# Shaping a minibinder against a bacterial restriction enzyme domain

The starting design is an 80-residue minibinder that lays two helices and a trailing loop against its target, a bacterial Type I restriction enzyme R protein N-terminal domain-containing protein. Every structure and outcome here comes from computer prediction, with no assay behind it.

Target: MANNVKKEFELYEPMRLWLQQYLEDKYKNATVITVDSHARTLDLFLEQYDVIDYYPQTIGLDIQIDVLGIVKKNGKPQIFFIEAKKTQLNLHDLGQLWAYCKLCDPMEAFLLSSAGLGSLNKIMNNLHRTDLLEFGDGKKIKKMQIGKWDVGKNSIDYHSLVPKM

Starting binder: VSDEEVERRDAEFRAKGAEFTADLLAAIAADDAELRREHRHHHHDRRRYERKRREYAELKREAERYFSEGVGSVRERRRR

The two are predicted to dock like this:
């Protein structure tokens, strides 16, 4: 059986560290900022890191992202979301992250659970409905990624990840 | 950002969530219809068929309730 945590907040720092490394590997020669953002609204962090002007749609939204990533290189900075759960995932969890993504349009978003995919496994793998992970308007369609978090390894269980990287 | 703009964004957000829920329900119904069609033509495993029918029923119930509640929970998190 997979290890789990007693409190959900125990996931935030390990996931932040994972996100930091992931973004540094993916975005060479860029400034990568990651923060445990669960305790304050998104717009406050975007203002703190001087990117709010690129995301005016976030001003005043009553949302709190568990872990936030920001990549600054050239042009518009990119933002990245992780939502963390210690319980099996379900459509409530997917709907919440979908709402965040629809409202804020991050570059990537992850829904990660230390207990695994739950009912979303059936939706994605049995019903083949990975299109339900899509967000974004206009010319570019993006997908949320859902997966199991391996507490013992402090990383995503990539076998579980939908869609795959 | 004005209270009117927040309310407008909330209304648009809920409308998109309802649309998403309707799309998911349509997908579940389409797959369930395909399962029934396949079983009518190739009825070799009634136990597997019945299990999948129950799975679709459970997913339908989840979609009708939990997804829309998840989409709507944005405000609740701030008011905690």
């Amino acid at each position: 059986m997979a290890n789990n945590v007693k409190k959900e907040f125990e996931l935030y720092e390990p996931m932040r560290l994972w996100l930091q490394q992931y973004l540094e590997d993916k975005y060479k020669n860029a400034t990568v900022i990651t923060v445990d953002s669960h305790a304050r609204t998104l717009d406050l962090f975007l203002e703190q890191y001087d990117v709010i002007d690129y995301y005016p749609q976030t001003i005043g939204l009553d949302i709190q992202i568990d872990v936030l990533g920001i990549v600054k290189k050239n042009g518009k900075p990119q933002i990245f979301f992780i939502e963390a759960k210690k319980t099996q995932l379900n459509l409530h969890d997917l709907g919440q992250l979908w709402a965040y993504c629809k409202l804020c349009d991050p570059m990537e978003a992850f829904l990660l659970s230390s207990a695994g995919l739950g009912s979303l496994n059936k939706i994605m793998n049995n019903l083949h409905r990975t299109d339900l992970l899509e967000f974004g308007d206009g010319k570019k369609i993006k997908k949320m990624q859902i997966g199991k978090w391996d507490v013992g390894k402090n990383s995503i269980d990539y076998h579980s990840l939908v869609p795959k990287m | 950002v004005s209270d009117e703009e927040v309310e407008r964004r909330d209304a648009e957000f809920r409308a998109k969530g309802a649309e998403f829920t309707a799309d998911l329900l349509a997908a579940i119904a389409a797959d369930d219809a395909e399962l029934r069609r396949e079983h009518r033509h190739h009825h070799h495993d009634r136990r597997r068929y019945e299990r999948k029918r129950r799975e679709y029923a459970e997913l339908k119930r989840e979609a009708e309730r939990y997804f829309s509640e998840g989409v709507g929970s944005v405000r609740e998190r701030r008011r905690r």

On the binder's first helix, Phe13, Lys16, Phe20 and Leu24 cover a largely hydrophobic target surface made of Leu91, Trp98, Ala99, Leu103 and Leu132. On the second, Glu62 hydrogen bonds to the target's Ser119 and Leu91 backbone. The binder's loop follows the target from Asp62 to Gln64. Each round mutates the reference, meaning the best design so far, and is judged against it.

## The two helices and the trailing loop

Round 1 makes A27E in the first helix, and the variant scores below the reference. Ala27 only grazes the target's Arg129. A glutamate might be expected to pair with that arginine, but the mutant has no reliable modelled position on the target, so the cause of the loss stays open.

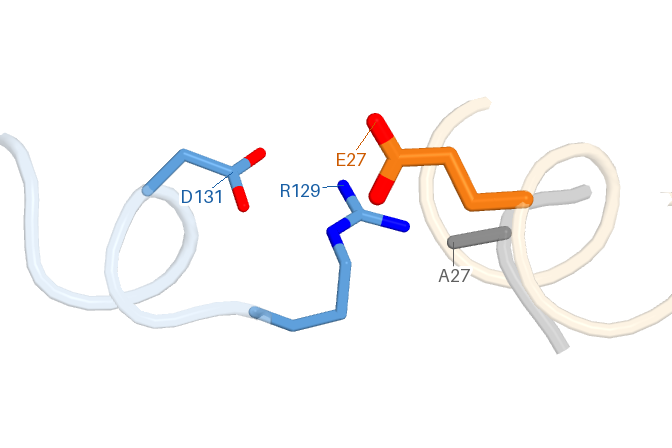
A27E overlaid on the reference pose near target Arg129 and Asp131, with the old side chain gray, the new one orange and target residues blue. These views use one predicted model apiece and draw its polar contacts as dashes; a bond that most other predictions lack is treated as absent in the text.

Round 2 combines L24S and Y56F, one on each helix, for a predicted loss. Leu24 normally rests against the target's Leu91 and Leu132, and the binder's Tyr56 against target Leu127. Serine gives up hydrophobic bulk while phenylalanine drops only a hydroxyl, making L24S the likelier culprit. Still, the new pose is uncertain and the two effects cannot be separated.

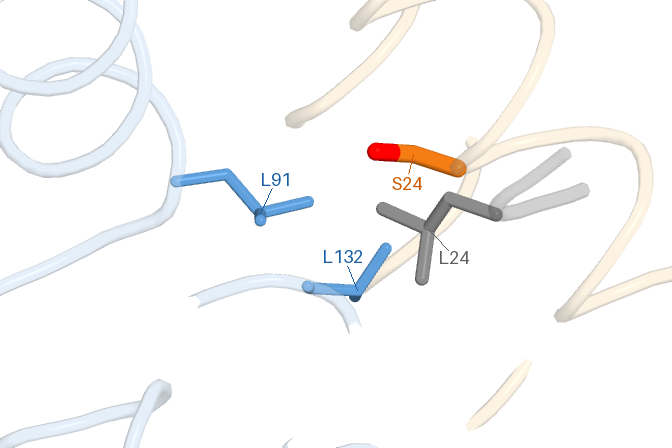
L24S beside target Leu91 and Leu132.

In round 3, the loop mutation R77K is predicted to be tolerated, with no real change. Arg77 lies against the target's Gln64, whereas lysine forms salt bridges with target Asp66 and Glu83 and touches Tyr100. Such charge pairs may only repay the cost of shedding water. The reference keeps its arginine.

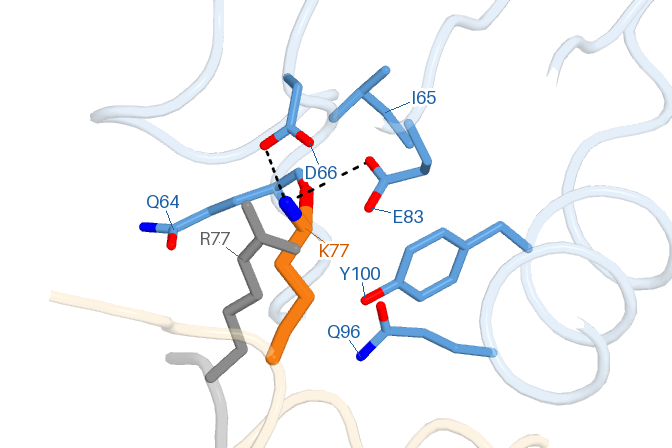
R77K among target Gln64, Asp66, Glu83 and Tyr100.

Y66I, on the second helix, underperforms in silico in round 4. Tyr66 leans on the target's His92, and the isoleucine variant cannot be placed with confidence. Isoleucine branches close to the backbone, which may sit awkwardly at this point in the helix.

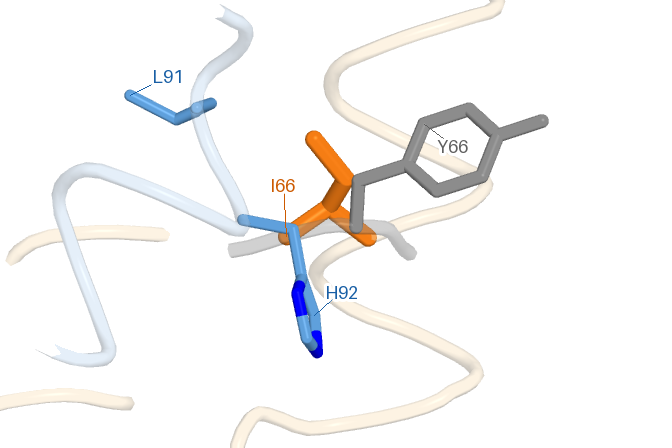
Y66I next to target Leu91 and His92.

Round 5 tries L24R, which is predicted to be damaging. No dependable pose emerges, but the mutation puts a long, charged side chain where leucine meets the target's Leu91 and Leu132. That nonpolar patch probably offers a charge little in return for burying it.

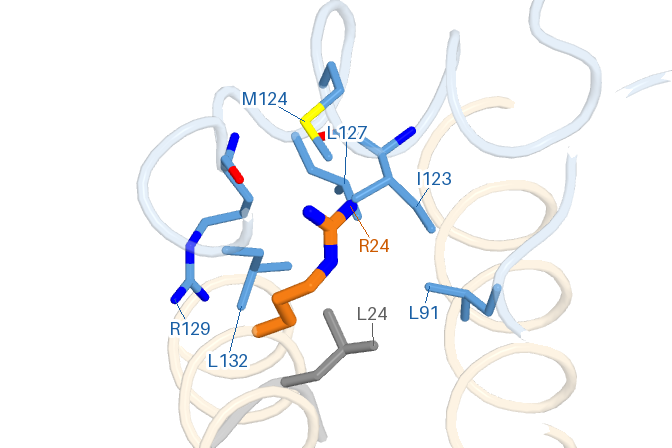
L24R overlaid on the reference pose near target Leu91, Leu127, Arg129 and Leu132.

With Y66F, round 6 scores level with the reference. Without its hydroxyl, the ring trades contact with the target's His92 for Leu91 and Gly95. The hydroxyl appears dispensable, though removing it earns nothing, and the starting design remains the reference.

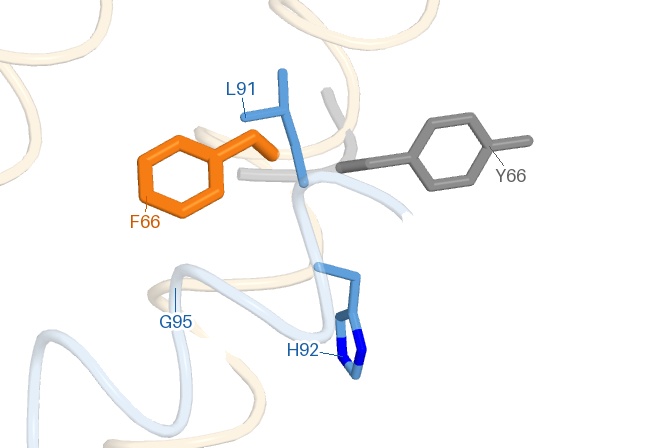
Y66F with target Leu91, His92 and Gly95.

Round 7 places E76Y in the loop and yields a predicted gain. Glu76 has no lasting contact with the target, but tyrosine lies against target Gly60 and Leu61 and hydrogen bonds to the backbone of Gln57. An aromatic ring with a polar tip plausibly suits a stretch offering both nonpolar surface and exposed backbone.

The whole binder also shifts. Its Phe67 reaches target Trp98 and its Arg75 pairs backbone to backbone with target Asp62, while its Glu62 loses the hydrogen bond to target Leu91. The benefit may therefore be spread across the interface. E76Y is carried forward.

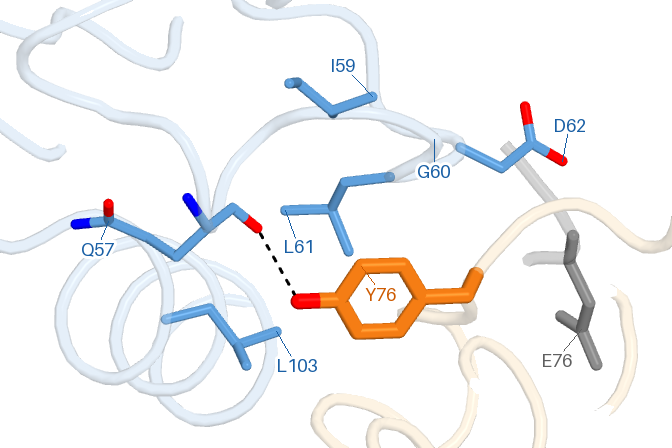
E76Y near target Gln57, Gly60 and Leu61, with the old binder overlaid on the new pose.

## Around the target's His92 and Trp98

Round 8 tests Y66N, and the result is neutral in silico. In the current pose, Tyr66 touches the target's Leu91 and His92, and the smaller, polar asparagine touches both as well. This position evidently does not require an aromatic ring. The reference is unchanged.

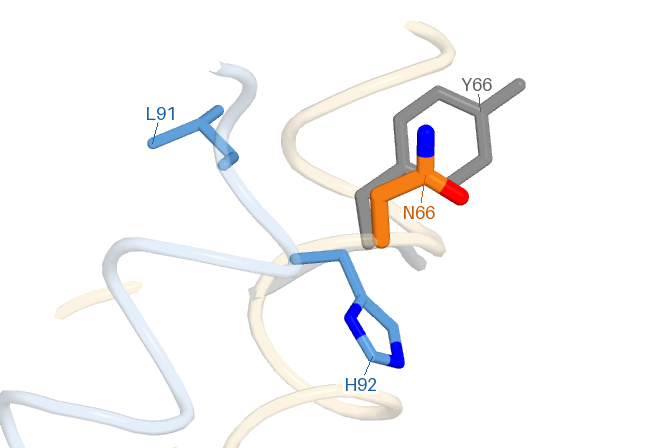
Y66N beside target Leu91 and His92.

F20G removes a first-helix side chain in round 9 and scores about the same as the reference. Phe20 lies against the target's Trp98, while glycine makes no persistent contact. Other contacts rearrange, with the binder's Leu24 picking up target Leu91. The tie suggests that the ring contributes little on balance, and the mutation is not kept.

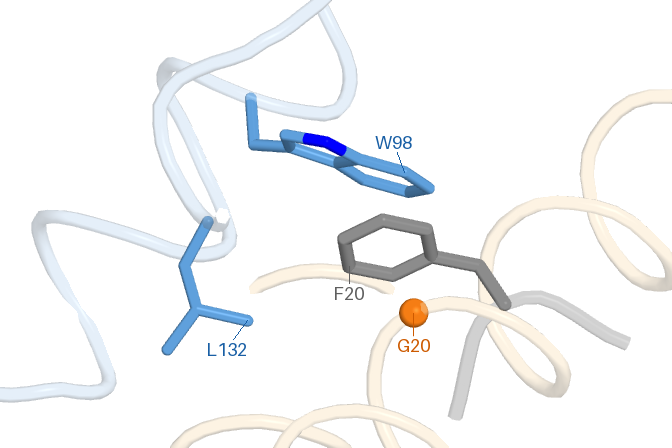
F20G near target Trp98 and Leu132.

Round 10 puts F20L at the same site and outperforms the reference in silico. Leucine keeps the contact with target Trp98 and adds Leu132. Nearby, the binder's Lys16 settles against that tryptophan and its Asp23 gains a backbone hydrogen bond to target Arg129, although a few other contacts disappear. Since glycine only ties, the benefit seems to come from a better-fitting hydrophobic shape, beyond simply removing the ring. Leu20 joins the reference.

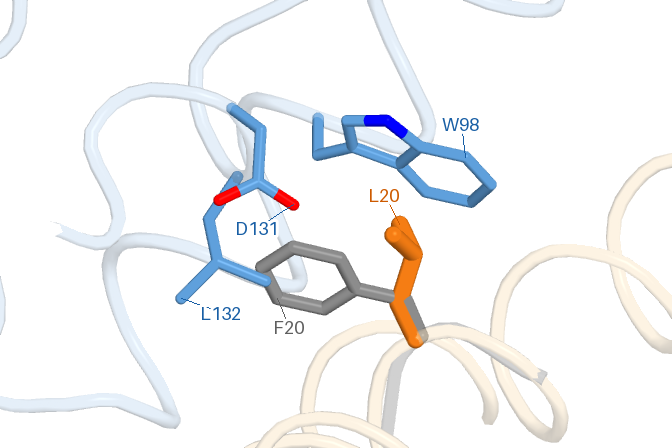
F20L near target Trp98, Asp131 and Leu132, with the old binder overlaid on the new pose.

In round 11, R9V near the start of the first helix brings a predicted loss. Arg9 touches the target's Gln57, whereas valine, in a shifted pose, sits against target Trp98, Ala99, Lys102 and Leu103. Meanwhile the binder's Phe13 loses target Ala99 and Leu103, and its Leu20 loses target Trp98. Valine appears to draw the helix out of register by competing for a patch that is already occupied. Arg9 stays.

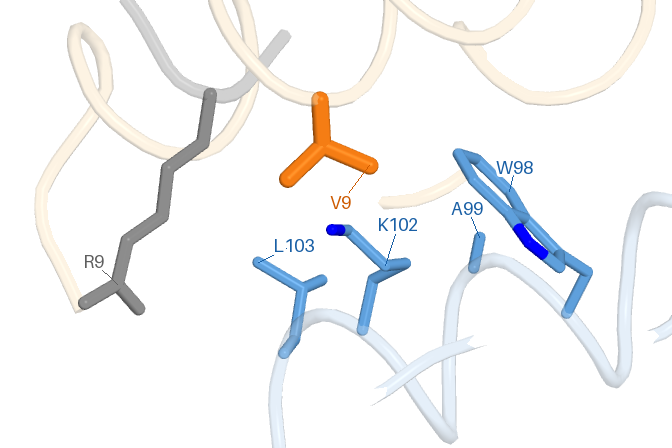
R9V near target Trp98, Ala99, Lys102 and Leu103, with the old binder overlaid on the new pose.

## The patches at the target's Leu127 and Tyr100

Round 12 pairs R9H with L24E and scores far below the reference. Before mutation, Arg9 contacts target Gln57, and the binder's Leu24 nestles among target Leu91, Arg129 and Leu132. Afterwards the binder has no trustworthy placement. Neither mutation is isolated, but every variant with a polar or charged residue at position 24 has fared worse, which points to a need for hydrophobic packing there.

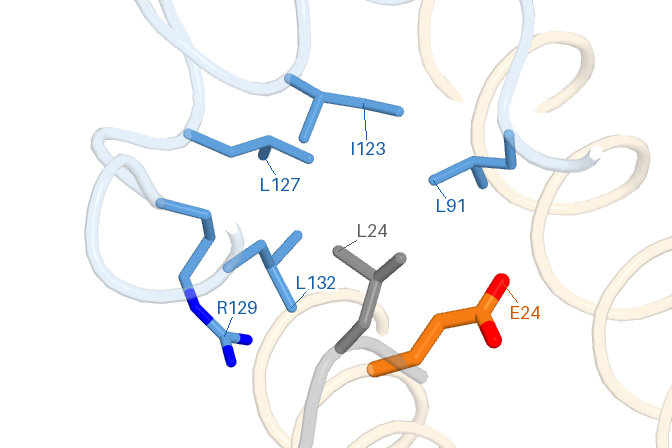
L24E overlaid on the reference pose near target Leu91, Arg129 and Leu132.

The loop mutation V74L underperforms in silico in round 13. Valine contacts the target's Ala99 and Tyr100, and leucine extends that set to Ile63 and Leu103. However, the binder's Leu24 lets go of target Arg129, and its Phe67 of target Leu94. The extra bulk may disturb how the helices sit, so touching more residues locally is no guarantee of improvement.

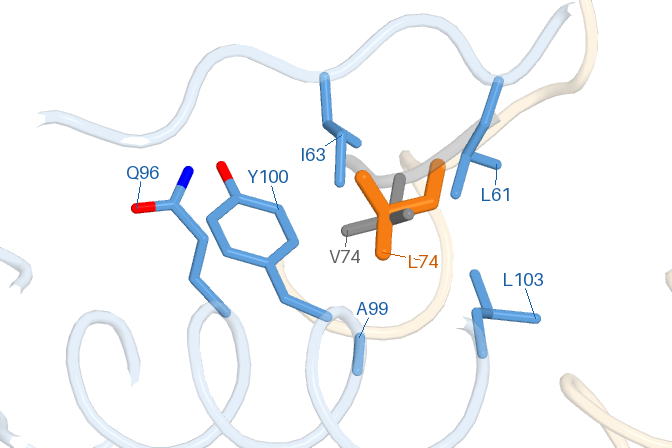
V74L among target Ile63, Ala99, Tyr100 and Leu103.

Round 14 introduces I28Y on the first helix, and the predicted loss is large. Ile28 just brushes the target's Leu127, and the tyrosine variant yields no reliable pose. That light contact does not explain so big an effect. The ring might crowd the target or upset the packing between the binder's own helices.

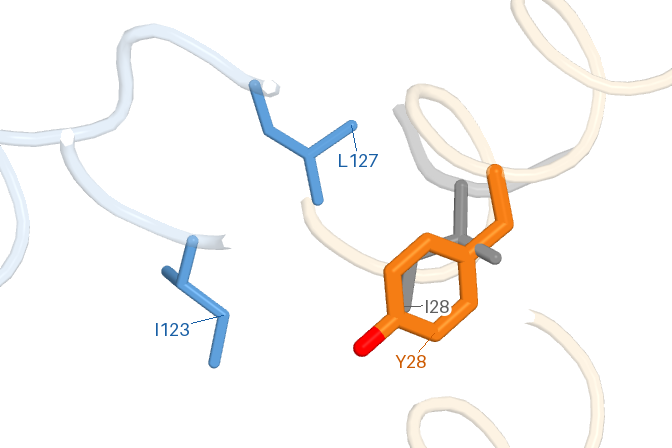
I28Y beside target Ile123 and Leu127.

One helical turn further along, D31N is predicted to be advantageous in round 15. Aspartate and asparagine both rest on the target's Leu127, and the only contact change is that the binder's Leu24 leaves target Arg129. The contacts thus offer no clear explanation, though a neutral amide may be easier than a charge to hold against leucine. Asn31 enters the reference.

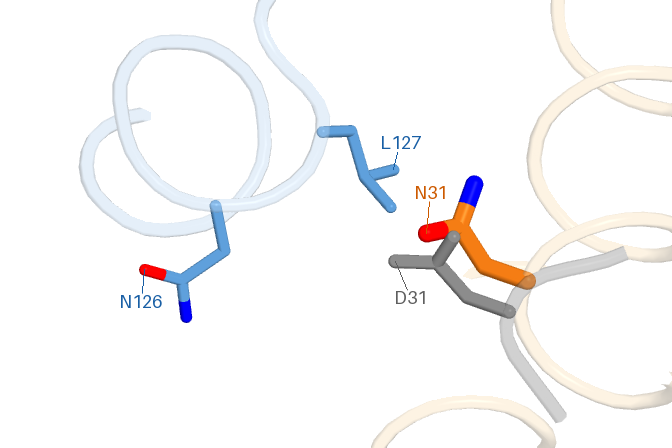
D31N next to target Asn126 and Leu127.

## Along the target helix from Leu91 to Leu103

Round 16 makes F13L on the first helix and scores far above the reference. Leucine touches the same target residues as phenylalanine: Trp98, Ala99, Lys102 and Leu103. Elsewhere, the binder's Phe67 regains target Trp98 and its Val74 reaches target Gln96. The smaller side chain may let the whole binder seat more comfortably, although these modest changes hardly account for the size of the gain. This variant becomes the reference.

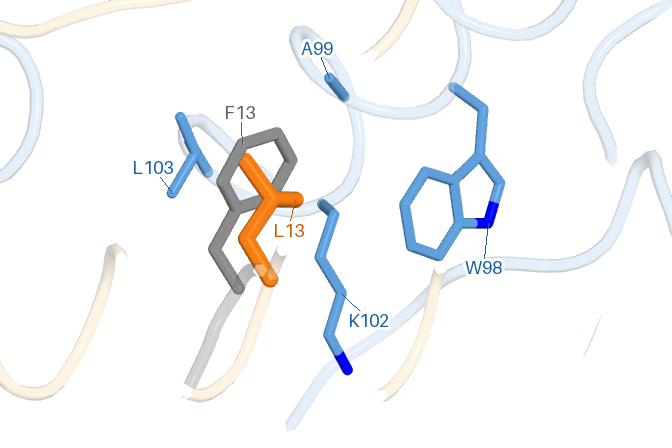
F13L against target Trp98, Ala99, Lys102 and Leu103.

Round 17 changes both helices with D10L and Y66G, and together they give a predicted gain. Asp10 has no stable partner on the target, while leucine reaches target Leu103, extending the hydrophobic contact beside the binder's Leu13. At position 66, glycine only skims the target's Leu91 and His92, where tyrosine rested against them. The binder's Phe67 takes over target Leu132 from its Leu24, and its Tyr76 loses the hydrogen bond to target Gln57. The new leucine contact is an appealing explanation, but neither mutation is tested alone. Both are kept.

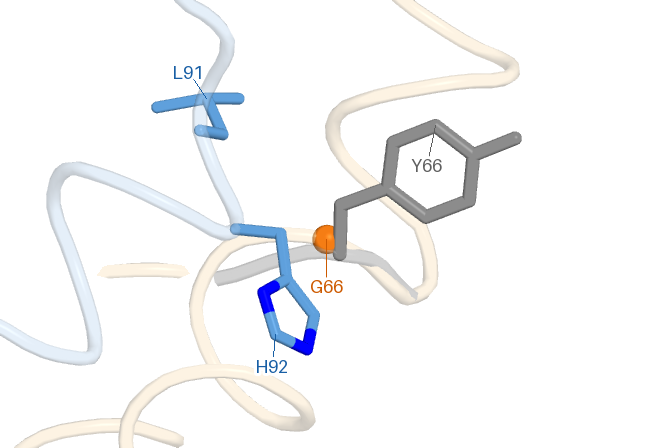
Y66G beside target Leu91 and His92.

## The interface as a whole

The best design is the one from round 17, carrying D10L, F13L, F20L, D31N, Y66G and E76Y. It scores far above the starting design, and its interface is predicted with confidence.

Final binder: VSDEEVERRLAELRAKGAELTADLLAAIAANDAELRREHRHHHHDRRRYERKRREYAELKREAERGFSEGVGSVRYRRRR

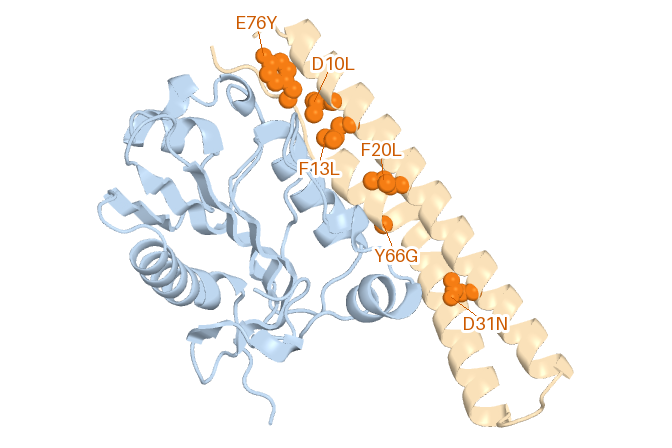
The final complex, with the target pale blue, the binder pale orange and side chains that differ from the start as orange spheres.

The predictions favor a stripe of medium-sized hydrophobic side chains along the binder's first helix, at positions 10, 13, 20 and 24, facing the target's Leu103, Trp98, Leu132 and Leu91. The clearest evidence is at 13 and 20, where leucine outperforms phenylalanine. They also favor neutral asparagine over aspartate at 31, beside target Leu127, and tyrosine over glutamate at 76, against the target loop at Gly60.

Several untested binder residues complete the modelled interface. Leu59, Phe67 and Val71 supply nonpolar packing, Glu62 and Ser73 form hydrogen bonds, and Arg75 and Arg77 pair their backbones with the target loop. Binder position 66 is fairly permissive, accepting phenylalanine, asparagine and, alongside Leu10, glycine.

The predictions disfavor polar or charged residues at binder position 24, glutamate at 27, tyrosine at 28, isoleucine at 66 and leucine at 74. They also argue against valine at 9, which seems to compete for the patch that position 13 already fills.